The surface this binder covers combines one face of a helix near the target's N-terminus with neighbouring loops and a short stretch of strand. The target is an LGFP repeat-containing protein from Mycobacterium sp., possibly a single domain of it, and the binder is a nanobody. All structures and outcomes here come from computation, and no affinity is measured.

Target sequence: MEGPILAKWETLTDEQKKDLGAPYDNQKPTADNTGVYQQYDGGVLIYKNGGPVYFVWGKIRDAWNDAQASQGKLGYPTTDETKEPDGSYKSTFDHGTITWKEGDEKATVTTS

Starting nanobody: EVQLVESGGGLVQAGGSLRLSCVASGIIGDDNEMAWYRQPPGNERDWVATIVRDRTYYADSVKGRFTVSRDNAKNTLYLQMNSLEPEDTATYYCWDYNNPIWGQGTLVTVSS

Residues are numbered sequentially along each chain, without an antibody numbering scheme. Each variant carries one binder mutation and is compared with the parent sequence, meaning the best design so far.

Does p.Glu33Gly, in CDR1, favour or disfavour predicted binding?

Result: It strongly favours predicted binding and becomes the parent sequence. Glu33 forms a salt bridge with target Lys8 and a hydrogen bond to Thr11, whereas glycine only grazes Thr11. The interface rearranges: binder Thr50, Val52 and Arg53 gain contacts with the target helix at Ala7 and Glu10, while binder Tyr37 leaves target Gly51 and binder Tyr97 leaves target Pro52 and Val53. Removing the side chain probably lets CDR2 settle against the helix, outweighing the lost bonds.

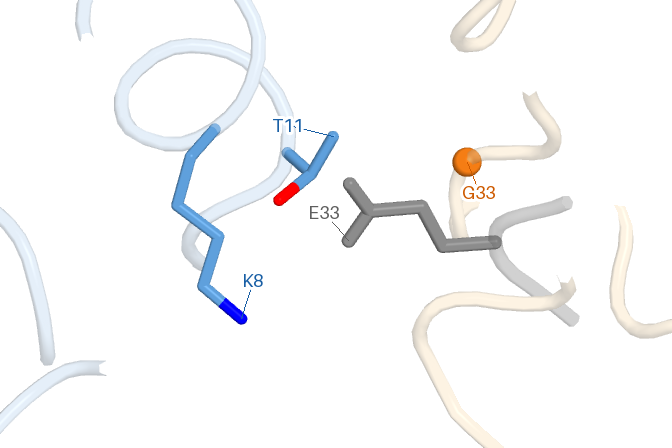
The p.Glu33Gly site beside target Lys8 and Thr11; in close-ups the old side chain is gray, the new one orange and target residues blue. Dashes in these pictures mark polar contacts in a single prediction; only those that persist from model to model count as bonds in the text.

Is the CDR3 variant p.Pro100Glu predicted to bind more strongly than the parent sequence, or more weakly?

Result: More strongly, by prediction, so the mutation is carried forward. Pro100 has no lasting target contact. Glutamate lies against target Tyr54 and Thr79 and hydrogen-bonds to the backbone of Asp80. These additions apparently outweigh any repulsion from the nearby Asp80 carboxylate.

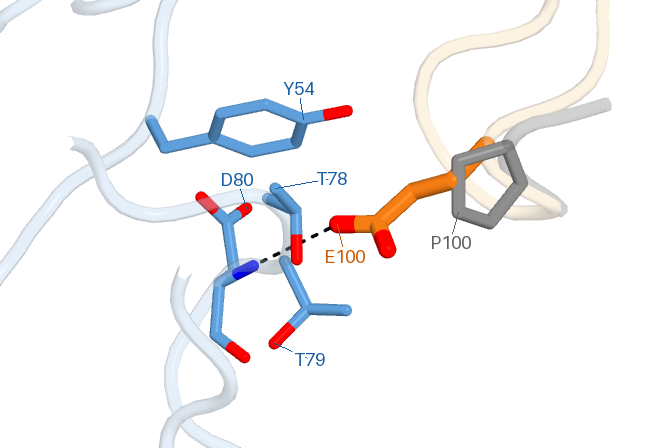
The p.Pro100Glu site with target Tyr54, Thr78, Thr79 and Asp80.

Suppose a binder must be at least as good as the parent sequence. Does p.Gly33Thr clear that bar?

Result: No, its predicted binding falls far short. Threonine rests on target Thr11, which glycine hardly reaches, but binder Trp47 loses target Ala7, binder Tyr97 loses Thr11 and binder Glu44 loses Asn49. Binder Tyr37 meets target Gly50 and returns to Gly51, suggesting that even a small side chain tips the nanobody toward its starting pose.

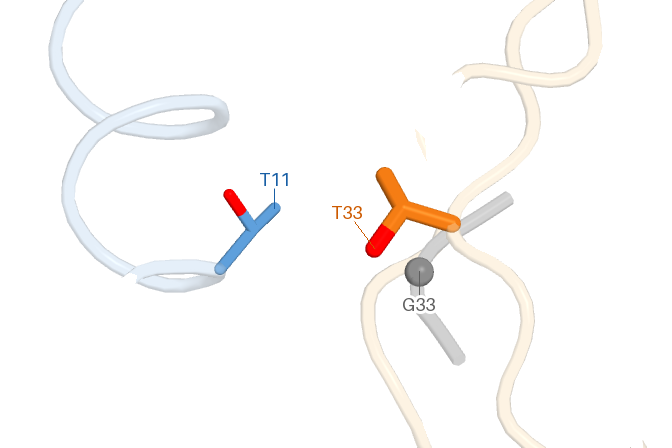
The p.Gly33Thr site with target Thr11.

After p.Tyr57Trp, in CDR2, does predicted binding go down?

Result: No, the prediction stays about level, and the parent sequence is retained. Both rings lie against target Leu6 and Glu10, although with tryptophan binder Val52 loses its contact with Glu10. The larger ring seems to be accommodated without adding anything useful.

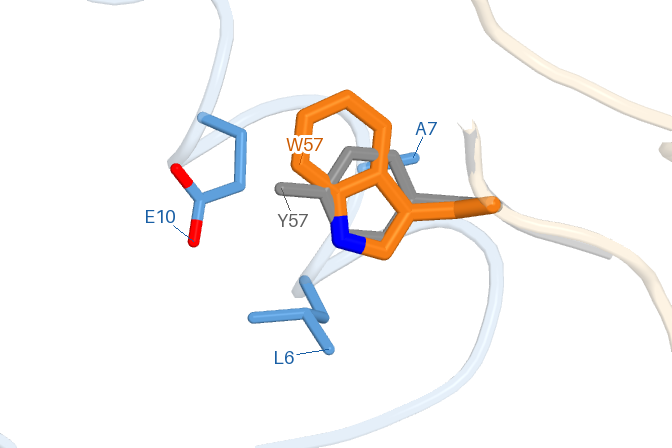
The p.Tyr57Trp site with target Leu6, Ala7 and Glu10.

Is p.Thr50Tyr, in CDR2, favourable or unfavourable for modelled binding?

Result: It is strongly unfavourable in the model. Thr50 sits against target Ala7; tyrosine keeps that contact, hydrogen-bonds to the Ala7 backbone and reaches Glu10 and Thr11. However, binder Trp47, Val52 and Glu44 lose target Ala7, Thr11 and Asn49, respectively. The ring probably makes its own contacts by wedging its neighbours away.

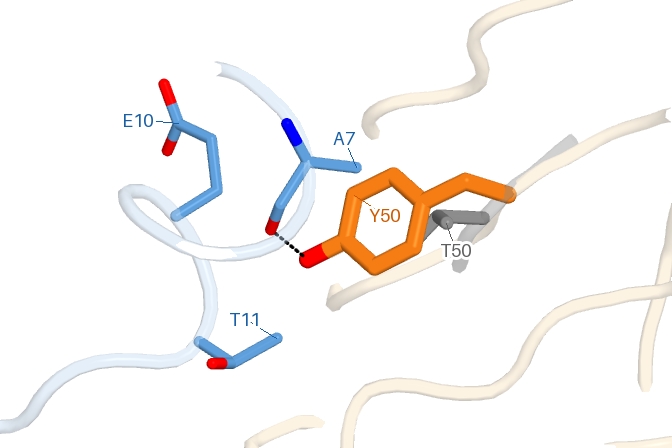
The p.Thr50Tyr site with target Ala7, Glu10 and Thr11.

Which better describes the CDR2 variant p.Arg55Asp, a stronger predicted binder or a weaker one?

Result: Neither; it is predicted to bind about equally, and Arg55 stays. Arginine forms a salt bridge with target Glu10 but also lies near the positive Lys17, while aspartate makes no persistent contact. Attraction and repulsion may roughly cancel, or the salt bridge may simply be worth little.

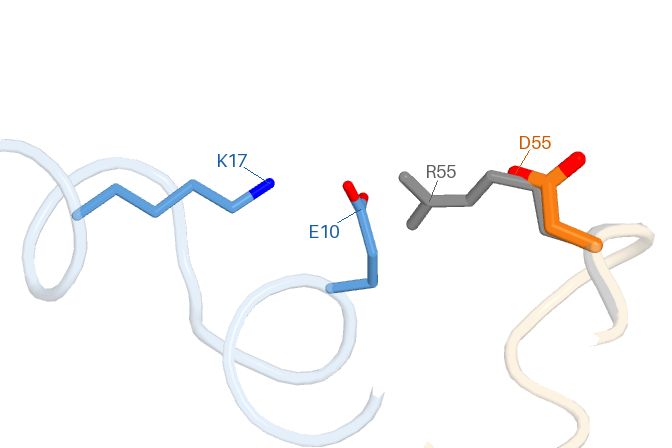
The p.Arg55Asp site with target Glu10 and Lys17.

Does p.Tyr97Arg, in CDR3, at least match the parent sequence?

Result: No, it is predicted to be far worse. In the parent sequence, Tyr97 lies against target Lys8 and Thr11. With arginine, no reliable binding arrangement emerges, so there are no new contacts to interpret. Losing the ring and placing a positive charge near Lys8 are both plausible causes.

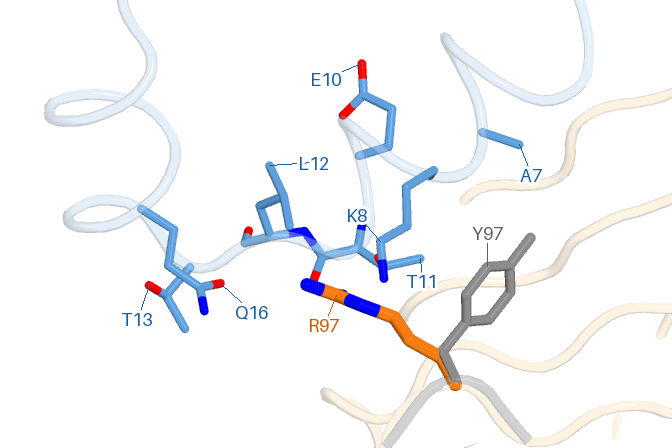
The p.Tyr97Arg variant laid onto the parent's pose, near target residues including Ala7, Lys8 and Thr11.

Does p.Gly33Leu lower predicted binding?

Result: Yes, predicted binding drops sharply. Unlike glycine, leucine presses against target Lys8 and Thr11, and binder Tyr57 gains Ala7. Yet binder Thr50 and Val52 lose target Ala7 and Glu10, binder Glu44 loses Asn49, and binder Tyr37 returns to target Gly51. This partly reverses the rearrangement seen with glycine, suggesting that the side chain holds CDR2 off the helix.

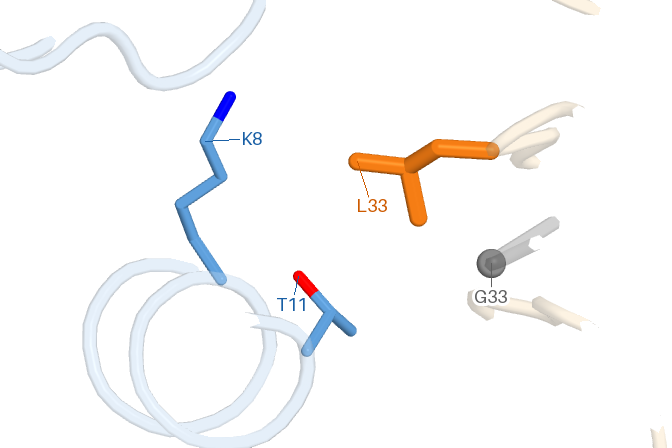
The p.Gly33Leu site with target Lys8 and Thr11.

Does p.Tyr97Phe help or hinder predicted binding?

Result: It hinders predicted binding. Phenylalanine touches target Lys8 and Thr11 just as tyrosine does, and binder Tyr57 gains Ala7, so the contacts do not explain the decline. The side chains differ only by a hydroxyl, which suggests that this group matters even without an identified hydrogen bond.

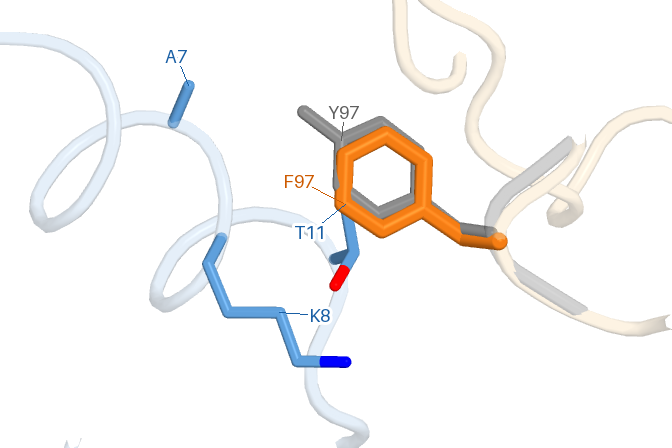
The p.Tyr97Phe site with target Ala7, Lys8 and Thr11.

Should p.Tyr97Leu be a stronger or a weaker binder than the parent sequence?

Result: A weaker one, as modelled. Leucine keeps the contacts with target Lys8 and Thr11, and binder Tyr57 gains Ala7. However, binder Trp47, Glu44 and Glu100 lose target Ala7, Asn49 and Thr79, respectively. A branched side chain seems to support the wider interface less well than tyrosine does.

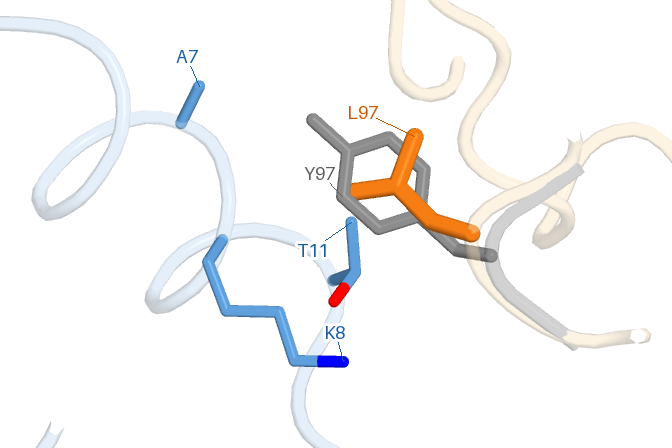
The p.Tyr97Leu site with target Ala7, Lys8 and Thr11.

If the parent sequence sets the standard, does p.Glu100Lys meet it?

Result: No, its predicted binding falls short. Lysine keeps target Tyr54 and forms a salt bridge with Asp80, but gives up glutamate's contact with Thr79 and its hydrogen bond to the Asp80 backbone. Binder Trp95 also loses target Tyr54, and binder Glu44 loses Asn49. Fit against this loop appears to matter more than complementary charge.

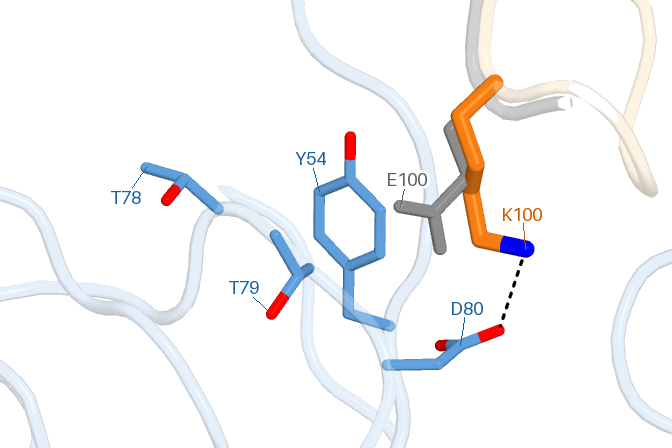
The p.Glu100Lys site with target Tyr54, Thr78, Thr79 and Asp80.

With p.Tyr97His, does computed binding weaken?

Result: Yes, computed binding goes down. Histidine retains target Thr11 but loses Lys8, while binder Tyr57 gains Ala7. The smaller, more polar ring probably covers the hydrocarbon part of the lysine side chain less effectively than tyrosine.

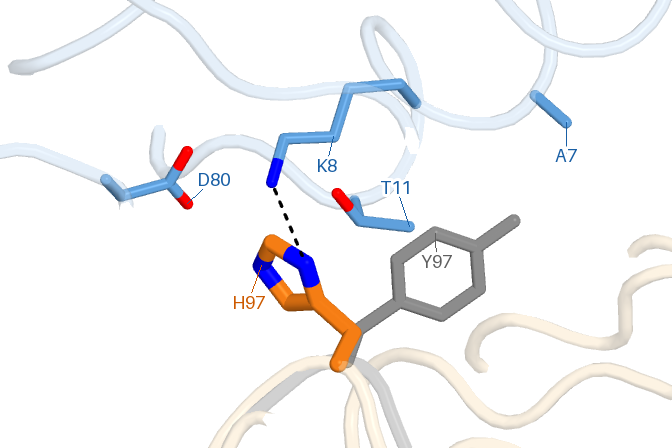
The p.Tyr97His site with target Ala7, Lys8, Thr11 and Asp80.

Does p.Tyr97Met work for or against predicted binding?

Result: It works against predicted binding. Methionine still reaches target Lys8 and Thr11, but the surroundings shift: binder Tyr37 and Tyr57 gain target Gly51 and Ala7, while binder Trp47 and Glu44 lose Ala7 and Asn49. A flexible chain may brace the nanobody less well than the tyrosine ring.

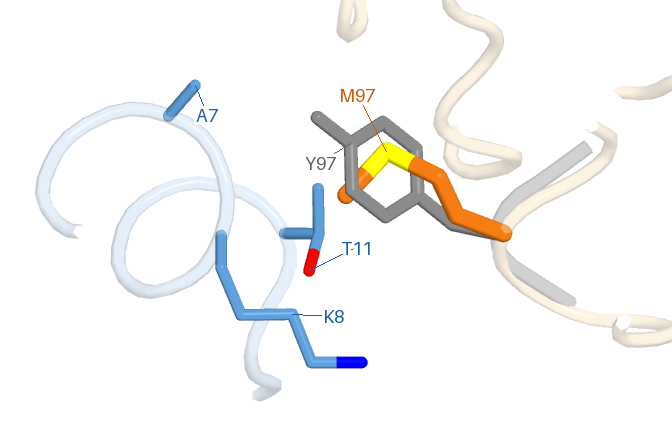
The p.Tyr97Met site with target Ala7, Lys8 and Thr11.

Is p.Gly33Trp expected to be a stronger binder or a weaker one?

Result: It is expected to be much weaker. Glycine only skims target Thr11, and with tryptophan the model cannot place the nanobody with confidence. Since glutamate, threonine and leucine also fare poorly here, lack of room beside the helix is the likely reason.

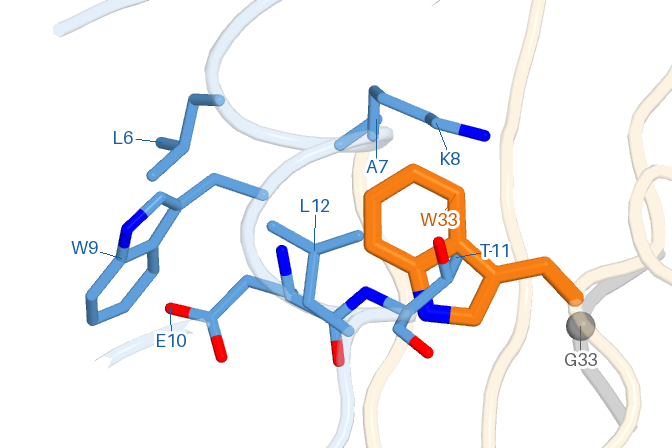
The p.Gly33Trp variant laid onto the parent's pose, beside target residues Leu6 through Leu12.

Is p.Tyr97Lys at least as good as the parent sequence?

Result: No, it is predicted to fall far below it. Tyrosine's contacts with target Lys8 and Thr11 give way to a complex too uncertain to describe. Lysine and arginine both do worse than the other replacements here, which points to positive charge near target Lys8 as an added penalty.

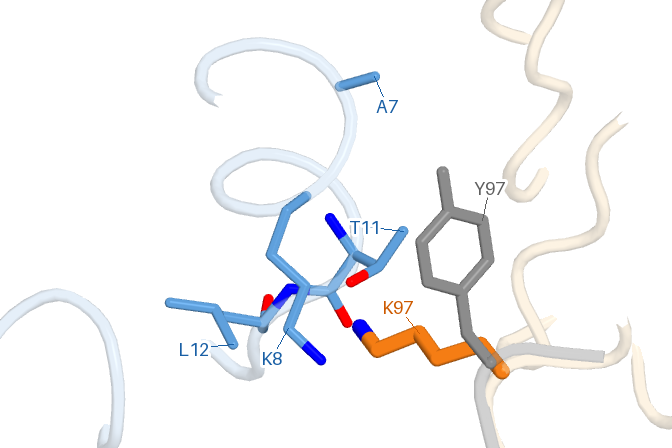
The p.Tyr97Lys variant laid onto the parent's pose, with target Ala7, Lys8, Thr11 and Leu12.

After p.Thr50Trp, does modelled binding decline?

Result: Yes, modelled binding declines steeply. Threonine fits against target Ala7, whereas tryptophan yields no dependable docked structure. Together with the tyrosine variant, this suggests that the space over Ala7 is too shallow for a large ring.

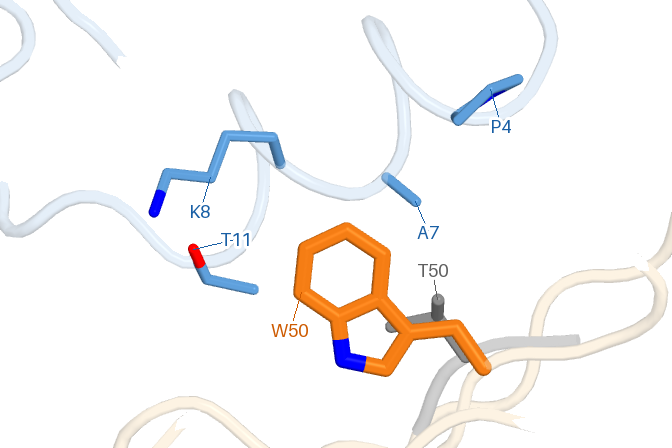
The p.Thr50Trp site with target Pro4, Ala7, Lys8 and Thr11.

Does p.Arg55Tyr favour or disfavour predicted binding?

Result: It does neither to any clear degree in the prediction, and the parent sequence stands. Tyrosine gives up both the salt bridge to target Glu10 and the unfavourable proximity to Lys17, and finds no stable contact of its own. With positive, negative and aromatic residues performing alike, this position seems to contribute little.

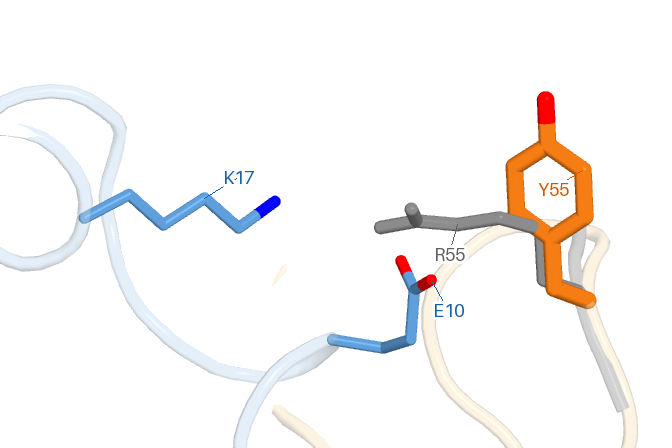
The p.Arg55Tyr site with target Glu10 and Lys17.

Which better describes p.Tyr57Val, a stronger predicted binder or a weaker one?

Result: A stronger predicted binder, and it becomes the parent sequence. Tyrosine lies against target Leu6 and Glu10, while valine meets Leu6 and Ala7. Binder Arg53 also gains a hydrogen bond to the backbone of target Leu12. A compact hydrophobic side chain probably suits this nonpolar patch and lets CDR2 sit closer than either tyrosine or tryptophan allows.

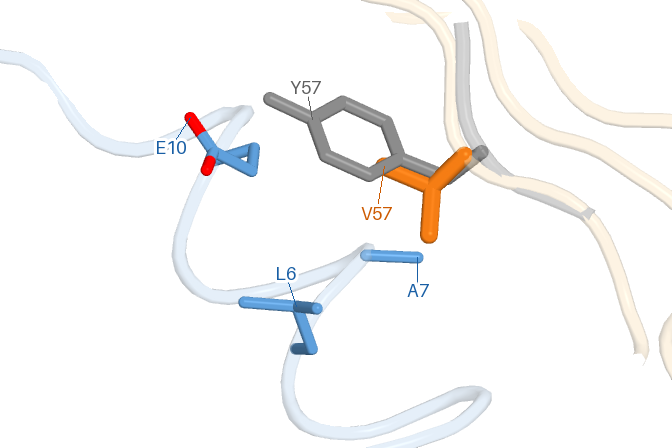
The p.Tyr57Val site with target Leu6, Ala7 and Glu10.

The best design overall combines p.Glu33Gly, p.Pro100Glu and p.Tyr57Val. It is predicted to bind far better than the starting nanobody, and its interface is modelled with confidence.

Final sequence: EVQLVESGGGLVQAGGSLRLSCVASGIIGDDNGMAWYRQPPGNERDWVATIVRDRTVYADSVKGRFTVSRDNAKNTLYLQMNSLEPEDTATYYCWDYNNEIWGQGTLVTVSS

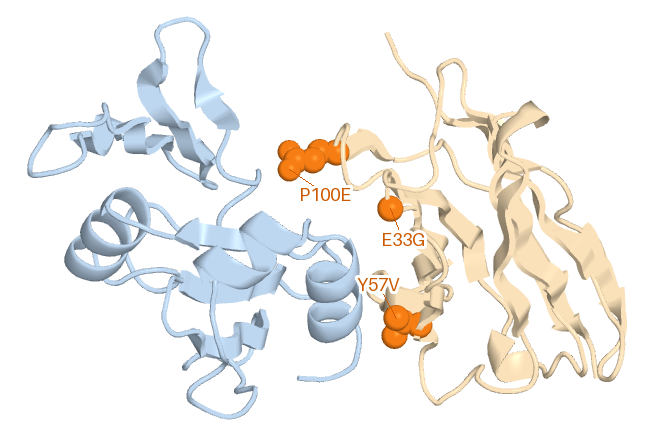
The whole final complex, with the target pale blue, the binder pale orange and the side chains that differ from the start shown as orange spheres.

The predictions favour a binder that fits closely against the target helix from Pro4 to Thr11. That means glycine at binder position 33, a small residue such as threonine at 50 over target Ala7, and a compact hydrophobic one such as valine at 57 against Leu6 and Ala7. Tyrosine at 97, covering target Lys8 and Thr11, outperforms every replacement tried. Away from the helix, glutamate is favoured at 100, where it reaches target Tyr54, Thr79 and the Asp80 backbone. Position 55 tolerates varied chemistry.

Other binder residues complete the modelled interface, though no variant tests them. Trp47 covers target Gly3, Pro4 and Ala7; Val52 meets Glu10 and Thr11; and Arg53 hydrogen-bonds to the backbone of Glu10 and Leu12. Binder Trp95 and Trp102 rest on target Pro52, and binder Arg45 on target Gly50.

The predictions disfavour a side chain at 33, large rings at 50 and, most strongly among the replacements at 97, positive charge. They also caution against choosing a residue for its salt bridge alone: those from positions 33, 55 and 100 bring no net predicted advantage over the best alternatives, and this surface seems to reward close fit more.